Nanobody design against a Prasinovirus GxxExxY protein

The target is a GxxExxY protein from an unclassified Prasinovirus, possibly a single domain of it: MADLVRDVTQAVWTALGPGYSESVYHNAMEVALRKRGVPYETERIIPVTYDGHNVGNVRADIIIDNKIVIEIKSVSRMTEQFRIQIQKYMELTGCKEGYLVNFPTTDSVVHVEYIN

The starting binder is a nanobody, numbered sequentially along its chain: QVQLVESGGGLVQAGDSLRLSCAASGLTSSDYVMGWFRQAPGREREFVASIWWGDSEPYGTDSVKGRFAISRDNAKNTMYLQMNSLKPEDTAVYYCAALDASRRGGRYQYWGQGTQVTVSS

Predicted starting complex, target first:
Amino acid sequence: MADLVRDVTQAVWTALGPGYSESVYHNAMEVALRKRGVPYETERIIPVTYDGHNVGNVRADIIIDNKIVIEIKSVSRMTEQFRIQIQKYMELTGCKEGYLVNFPTTDSVVHVEYIN
Amino acid sequence: QVQLVESGGGLVQAGDSLRLSCAASGLTSSDYVMGWFRQAPGREREFVASIWWGDSEPYGTDSVKGRFAISRDNAKNTMYLQMNSLKPEDTAVYYCAALDASRRGGRYQYWGQGTQVTVSS
Repeated sequence: MADLVRDVTQAVWTALGPGYSESVYHNAMEVALRKRGVPYETERIIPVTYDGHNVGNVRADIIIDNKIVIEIKSVSRMTEQFRIQIQKYMELTGCKEGYLVNFPTTDSVVHVEYIN
Repeated sequence: QVQLVESGGGLVQAGDSLRLSCAASGLTSSDYVMGWFRQAPGREREFVASIWWGDSEPYGTDSVKGRFAISRDNAKNTMYLQMNSLKPEDTAVYYCAALDASRRGGRYQYWGQGTQVTVSS
């Protein structure tokens, strides 16, 4: 799985490079997954409840096999807030693995971080 | 219209090999990916392996890696799943499926009826 996520991320970065919005990289990652036949969900809406009431929703970028969450960023610097976010999504979805992916804003190296 | 027909299932012993076939018809585009799924009793259907008609490598899950091999014969529009070193936990109904990669969304759209594989200990 880590090899798949890294390979897909690198393939997208090699083809596109810097300068696009996060949604462009997200959509390109979906194309790369589909061409490999990997079944996935995208933009799953996950309700947040407090005392039995819906108090908001969050949206996970990509979910594979109800086990893996992939969160896609396009920022110049990764922050701890991004790690907290994906950990929360894993908790809410029951996914036991996470991959935090960053497509840098300049010509640099893509980041793929495993979260468990 | 797309039709997928599996064959080759049966009862085998642990350690045996078995080859599944999926005959496809009505696929009018080279943008399809073919895949195998399986469903054991009381469990959710799970992805096993897939193969793209382009130059991409086959993809398979960790649970079957090194034991199962997916292939295709484009002249016959047939996909195969070679299953080696079978274990009782491989017992399931195996489904052939097709994904139109040109459409957004990661869900396979076309499904066969399934073929039963039973592995006794």

All structures and binding effects described here come from computation, and none is an experimental finding.

Candidate 1. The swap is leucine 99 to glutamine, in the binder's CDR3, where the leucine rests against the target's Arg34. The candidate comes out far behind in the prediction, so the starting design remains the parent, the best design so far. No reliable binding pose emerges. A polar amide is probably a poor substitute for leucine against the hydrocarbon stretch of an arginine side chain.

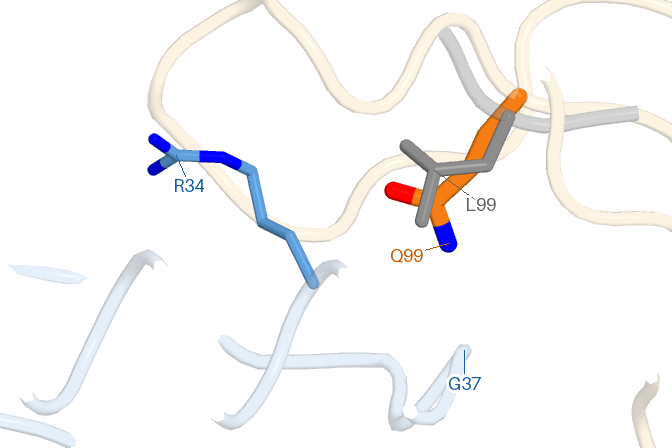
Leucine 99 to glutamine near target Arg34 and Gly37, with the old side chain in gray, the new one in orange and target residues in blue. The close-ups each come from a single predicted structure, whose polar contacts are dashed; the text counts only contacts that most of the models share.

Candidate 2. Two swaps come together: valine 33 to lysine in CDR1 and arginine 104 to tyrosine in CDR3. Val33 lies against target Lys35 and Gly37, while Arg104 hydrogen-bonds to target Asn27 and forms a salt bridge with Glu30. The calculation strongly disfavors the pair and gives no dependable pose. Lysine brings a positive charge toward a basic part of the target, and tyrosine gives up the salt bridge, so either could be responsible.

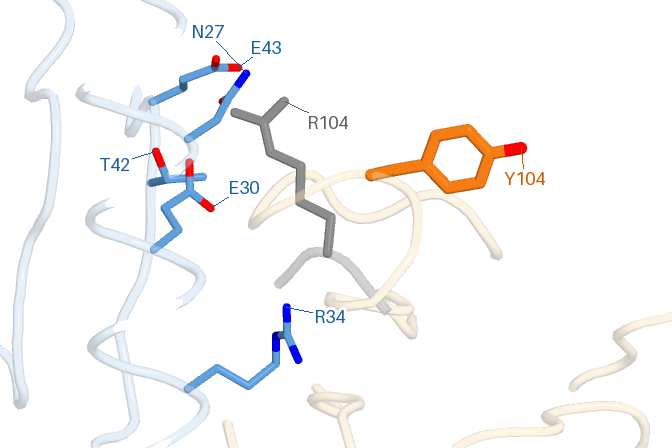
Arginine 104 to tyrosine, with target Asn27, Glu30, Arg34, Thr42 and Glu43.

Candidate 3. Arginine 104 to histidine, made alone, replaces the binder's link to target Asn27 and Glu30. This candidate is predicted to bind worse than the parent. His104 only grazes target Glu30, Arg34 and Thr42. Shorter and mostly uncharged, it seems unable to reproduce the hydrogen bond and salt bridge that arginine makes with the target helix.

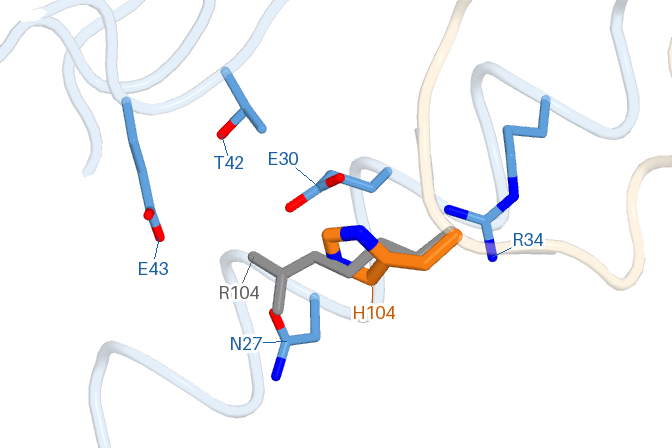
Arginine 104 to histidine, with target Asn27, Glu30, Arg34, Thr42 and Glu43.

Candidate 4. Valine 33 to leucine lengthens the CDR1 side chain that touches target Lys35 and Gly37. The swap is predicted to be severely deleterious, and the binder no longer has a well-defined placement. Both residues are hydrophobic, which points to shape as the problem. The target's Gly37 has no side chain, so the binder lies close to the backbone here and may have no room for a longer residue.

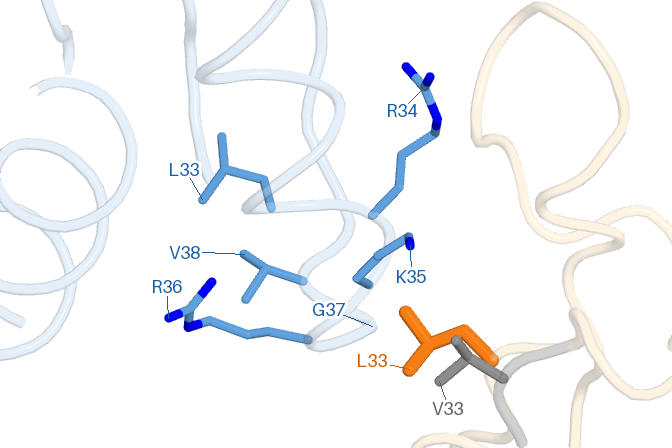
Valine 33 to leucine, overlaid on the parent's pose beside target residues Leu33 through Val38.

Candidate 5. In CDR2, serine 56 to proline alters a residue with no lasting contact with the target. The prediction puts this candidate far behind the parent. Pro56 makes no consistent contact either, so the contacts do not explain the loss. One possibility is that proline's restricted backbone distorts the loop that positions the binder's Ser50, Trp52 and Tyr59.

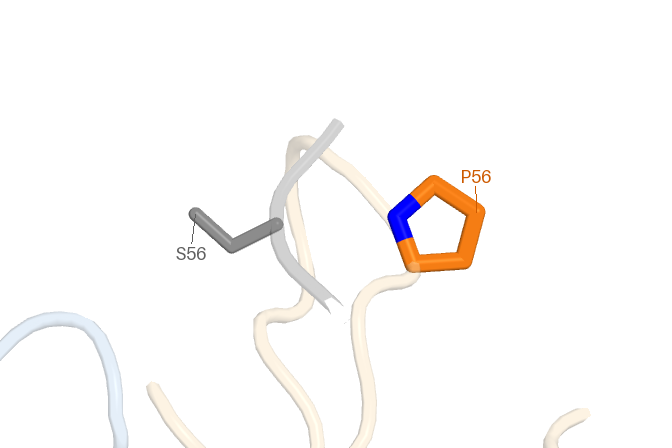
Serine 56 to proline, with the parent overlaid on the new pose and no target residue near enough to draw.

Candidate 6. The swap is tyrosine 108 to lysine, in CDR3. The tyrosine hydrogen-bonds to the backbone of target Gly37 and lies against Gly37 and Pro39. Predicted binding is much worse, with no trustworthy pose. An aromatic ring offers a flat surface that suits glycine and proline, and a flexible, charged lysine probably cannot replace that fit together with the hydrogen bond.

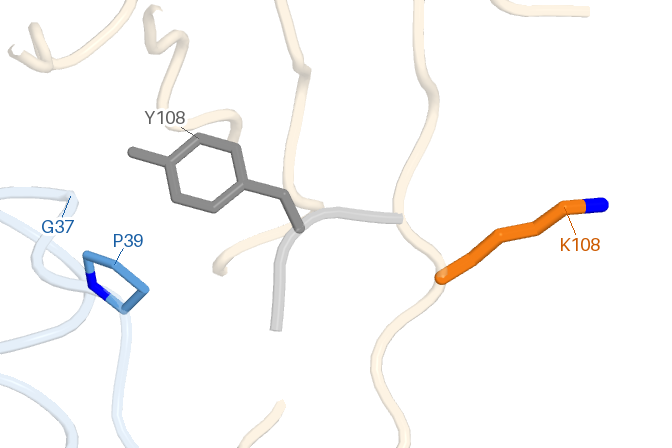
Tyrosine 108 to lysine, overlaid on the parent's pose beside target Gly37 and Pro39.

Candidate 7. Arginine 104 to proline puts a small ring in place of the side chain that reaches target Asn27 and Glu30. It is disfavored by the calculation. Pro104 merely brushes target Arg34, and both polar interactions are gone. Histidine and proline are very different yet both fall behind, which suggests that the cost lies in losing arginine's reach and charge.

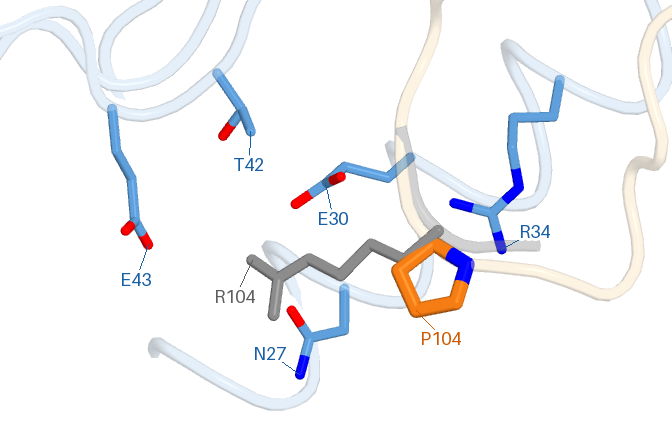
Arginine 104 to proline, with target Asn27, Glu30, Arg34, Thr42 and Glu43.

Candidate 8. This candidate combines arginine 103 to lysine with arginine 104 to proline. In the parent, Arg103 hydrogen-bonds through its backbone to target Arg34, and Arg104 engages Asn27 and Glu30. The combination comes out behind in the prediction. Lys103 keeps the backbone bond, which needs no particular side chain, while Pro104 again makes only glancing contact with Arg34. The proline is enough to account for the loss, and lysine does not rescue it.

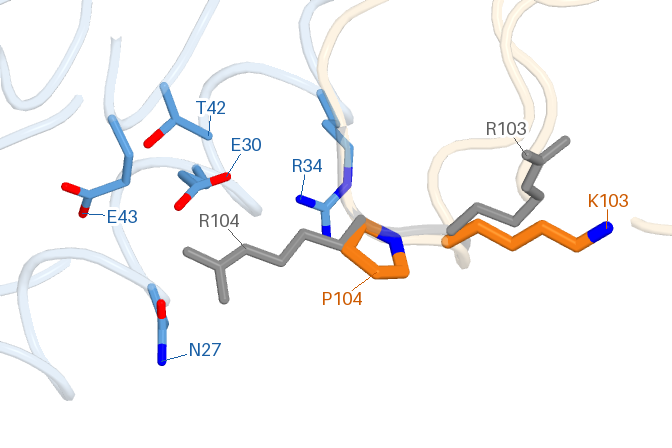
Arginine 103 to lysine and arginine 104 to proline, with target Asn27, Glu30, Arg34, Thr42 and Glu43.

Candidate 9. Alanine 101 to glutamate changes a CDR3 residue that sits against target Arg34 and hydrogen-bonds to it through the backbone. The swap is predicted to be highly deleterious, leaving the pose uncertain. An acid might seem a natural partner for the target's Arg34 and Lys35. However, this position may face their hydrocarbon stems, where a carboxylate would lose water without gaining a salt bridge.

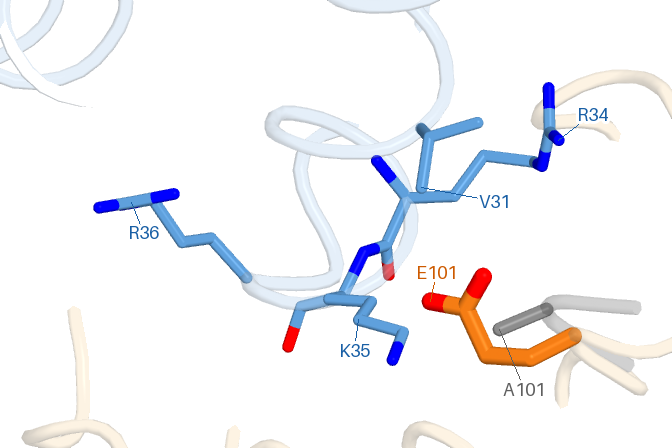
Alanine 101 to glutamate, overlaid on the parent's pose beside target Val31, Arg34, Lys35 and Arg36.

Candidate 10. Alanine 101 to valine adds two methyl groups to the same residue, with its packing and backbone bond to target Arg34. The candidate comes out ahead in the prediction and becomes the parent. Val101 preserves those contacts and also reaches target Lys35. Taken with the glutamate result, this suggests a site that rewards a compact nonpolar group against the stems of the basic side chains.

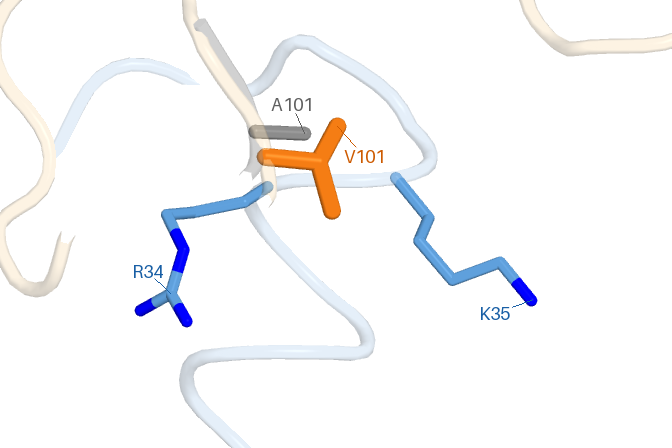
Alanine 101 to valine, with target Arg34 and Lys35.

Candidate 11. The swaps are glycine 105 to tyrosine and glycine 106 to phenylalanine, both in CDR3. Each glycine uses its backbone to hydrogen-bond with target Tyr40, Gly106 pairing directly with the target's backbone. The calculation heavily disfavors this candidate and settles on no credible pose. Aromatic rings could obstruct such a close approach or alter the loop's turn, though the two effects cannot be assigned to either swap.

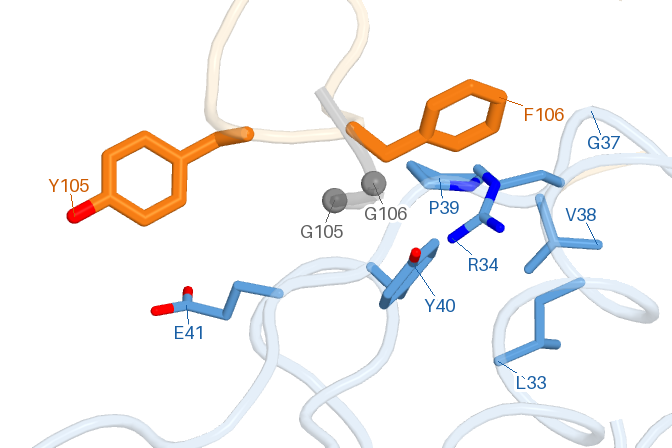
Glycine 105 to tyrosine and glycine 106 to phenylalanine, with target Leu33, Arg34 and Gly37 through Glu41.

Candidate 12. Valine 33 to leucine is paired with glycine 106 to isoleucine. The valine touches target Lys35 and Gly37, and the glycine bonds to the backbone of Tyr40. The pair is predicted to bind far worse than the parent, and its placement is unresolved. Leucine alone caused a large loss in candidate 4, so this says little about isoleucine at 106.

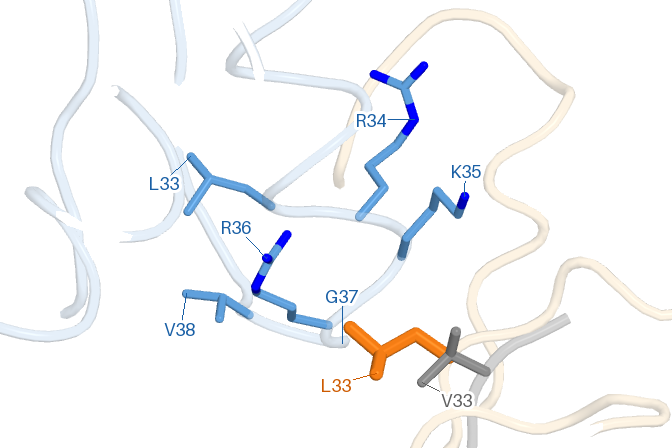
Valine 33 to leucine, overlaid on the parent's pose beside target residues Leu33 through Val38.

Candidate 13. Tryptophan 52 to tyrosine shrinks a CDR2 ring that only skims target Lys35 in the current parent. The swap is predicted to be neutral, and the parent is retained. Tyr52 packs more fully against Lys35, but the binder's Tyr59 loses its contacts with target Leu4 and Val38. The gain and the loss may cancel.

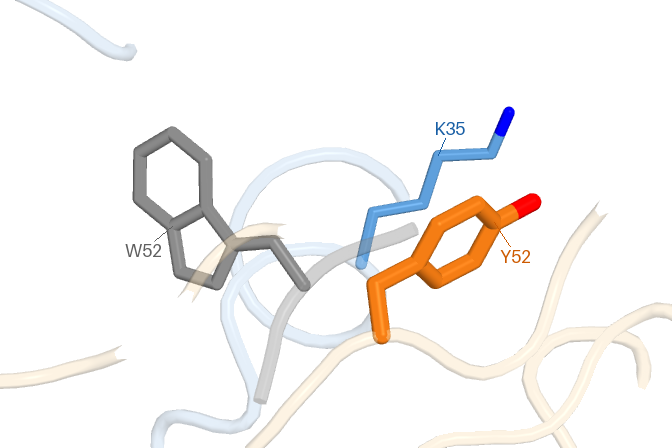
Tryptophan 52 to tyrosine beside target Lys35, with the parent overlaid on the new pose.

Candidate 14. Glycine 105 to tryptophan places a large side chain on a residue whose backbone hydrogen-bonds to target Tyr40. The prediction has it behind the parent. The hydrogen bond disappears, and Trp105 makes only marginal contact with target Arg34 and Tyr40. As may have happened in candidate 11, bulk here seems to disturb the backbone geometry while adding little packing.

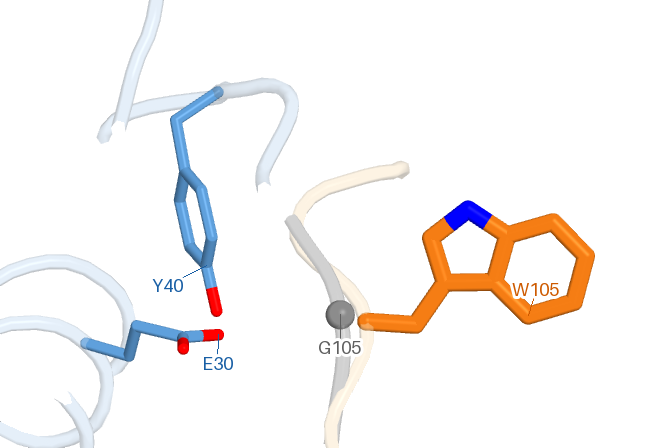
Glycine 105 to tryptophan, with target Glu30 and Tyr40.

Candidate 15. Leucine 99 to glutamine is combined with glycine 106 to valine. Leu99 now rests on both Arg34 and Gly37 of the target, and Gly106 pairs with the backbone of Tyr40. Together the swaps are strongly disfavored by the calculation, which finds no convincing pose. Glutamine was already very costly in candidate 1, so the effect of valine cannot be separated out.

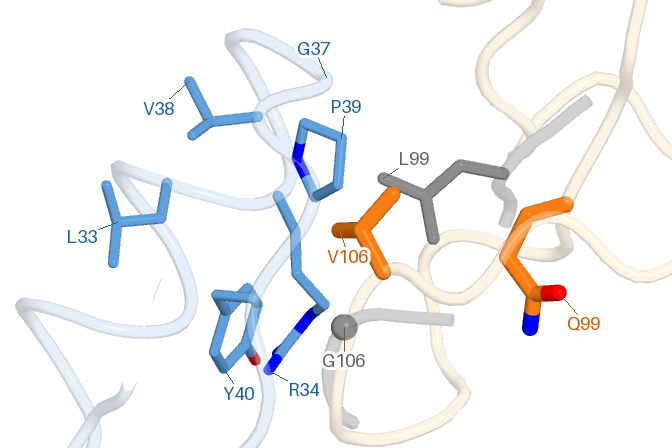
Leucine 99 to glutamine and glycine 106 to valine, with target Leu33, Arg34 and Gly37 through Tyr40.

Candidate 16. Valine 33 to threonine exchanges a methyl for a hydroxyl on the residue lying against target Lys35 and Gly37. The swap is predicted to be beneficial and joins Val101 in the new parent. Thr33 stays against Gly37 and gains a hydrogen bond to the backbone of target Arg34. Unlike leucine or lysine, it keeps valine's size and branching, which probably lets it fit while donating to a free carbonyl at the end of the target helix.

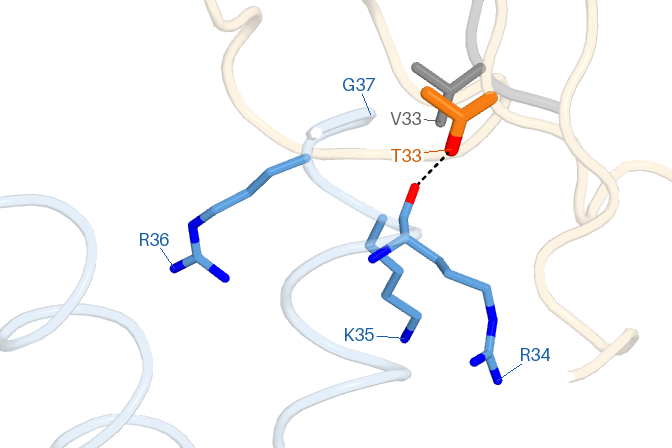
Valine 33 to threonine, with target Arg34, Lys35, Arg36 and Gly37.

Candidate 17. Two CDR2 swaps are made: tryptophan 52 to tyrosine and glutamate 57 to leucine. In this parent Trp52 packs against target Lys35, while Glu57 has no persistent target contact. The candidate is predicted to bind better, and both swaps are kept. Tyr52 remains against Lys35, Leu57 makes no regular contact, and the binder's Ser50 stops packing against target Gly37. These contacts do not explain the gain. Tyrosine alone was neutral, but on a parent without Thr33, so neither swap can be given sole credit.

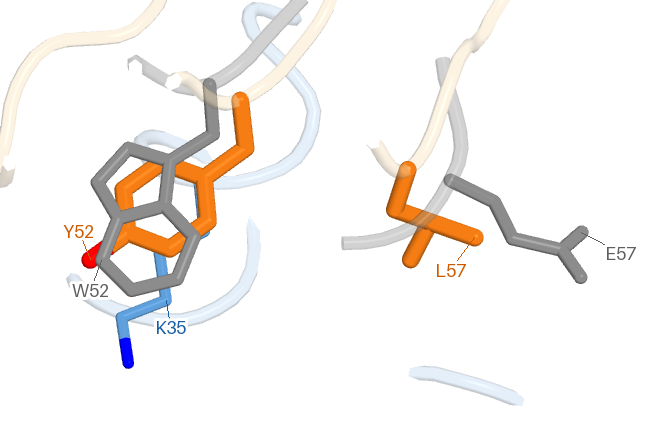
Tryptophan 52 to tyrosine and glutamate 57 to leucine, with target Lys35.

Candidate 17 is the best design overall, carrying Thr33, Tyr52, Leu57 and Val101. It comes out far ahead of the starting design in the prediction, and its interface is modelled with confidence.

Its sequence is: QVQLVESGGGLVQAGDSLRLSCAASGLTSSDYTMGWFRQAPGREREFVASIYWGDSLPYGTDSVKGRFAISRDNAKNTMYLQMNSLKPEDTAVYYCAALDVSRRGGRYQYWGQGTQVTVSS

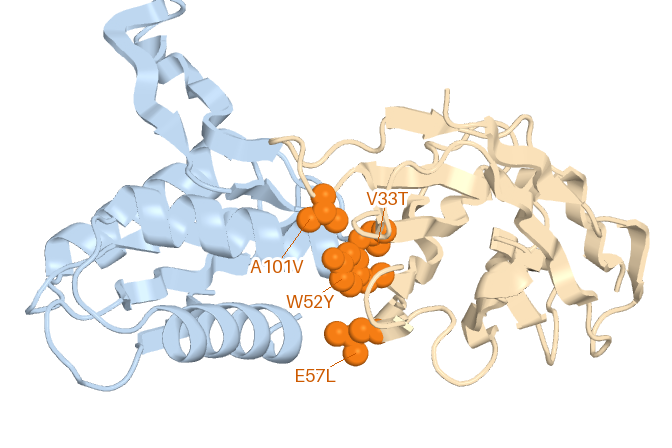
The final complex, with the target in pale blue, the binder in pale orange and the side chains that differ from the start as orange spheres.

The predictions favor a binder that wraps the end of the target helix at Arg34, Lys35 and Arg36 and follows the loop from Gly37 to Tyr40. Although the helix end is basic, much of what it rewards is nonpolar packing and hydrogen bonding to its backbone. On the binder, that means leucine at 99 against target Arg34, a compact hydrophobe such as valine at 101 against Arg34 and Lys35, and an aromatic ring at 52 against Lys35. Position 33 is best served by a small, branched hydrogen-bond donor: in the final model, Thr33 bonds to the backbone of target Arg34 and Lys35.

Along the target loop, the calculations favor keeping the binder's Tyr108 against Gly37 and Pro39, and its glycines at 105 and 106 bonded to Tyr40, although 106 is never changed alone. The binder's Phe37 and Phe47 also cover target Pro39, its Tyr59 meets Leu4 and Val38, and its Ser50 bonds to the backbone of Arg36; none of these is varied. Binder residue 103 holds target Arg34 through its backbone. Arginine is preferred at 104, where it retains the hydrogen bond to target Asn27 in the final model, though not the salt bridge with Glu30.

The predictions argue against longer side chains at binder position 33, a polar amide at 99, an acid at 101, histidine or proline at 104, bulk at 105 and lysine at 108. They also disfavor proline at 56, even though that position makes no lasting contact with the target.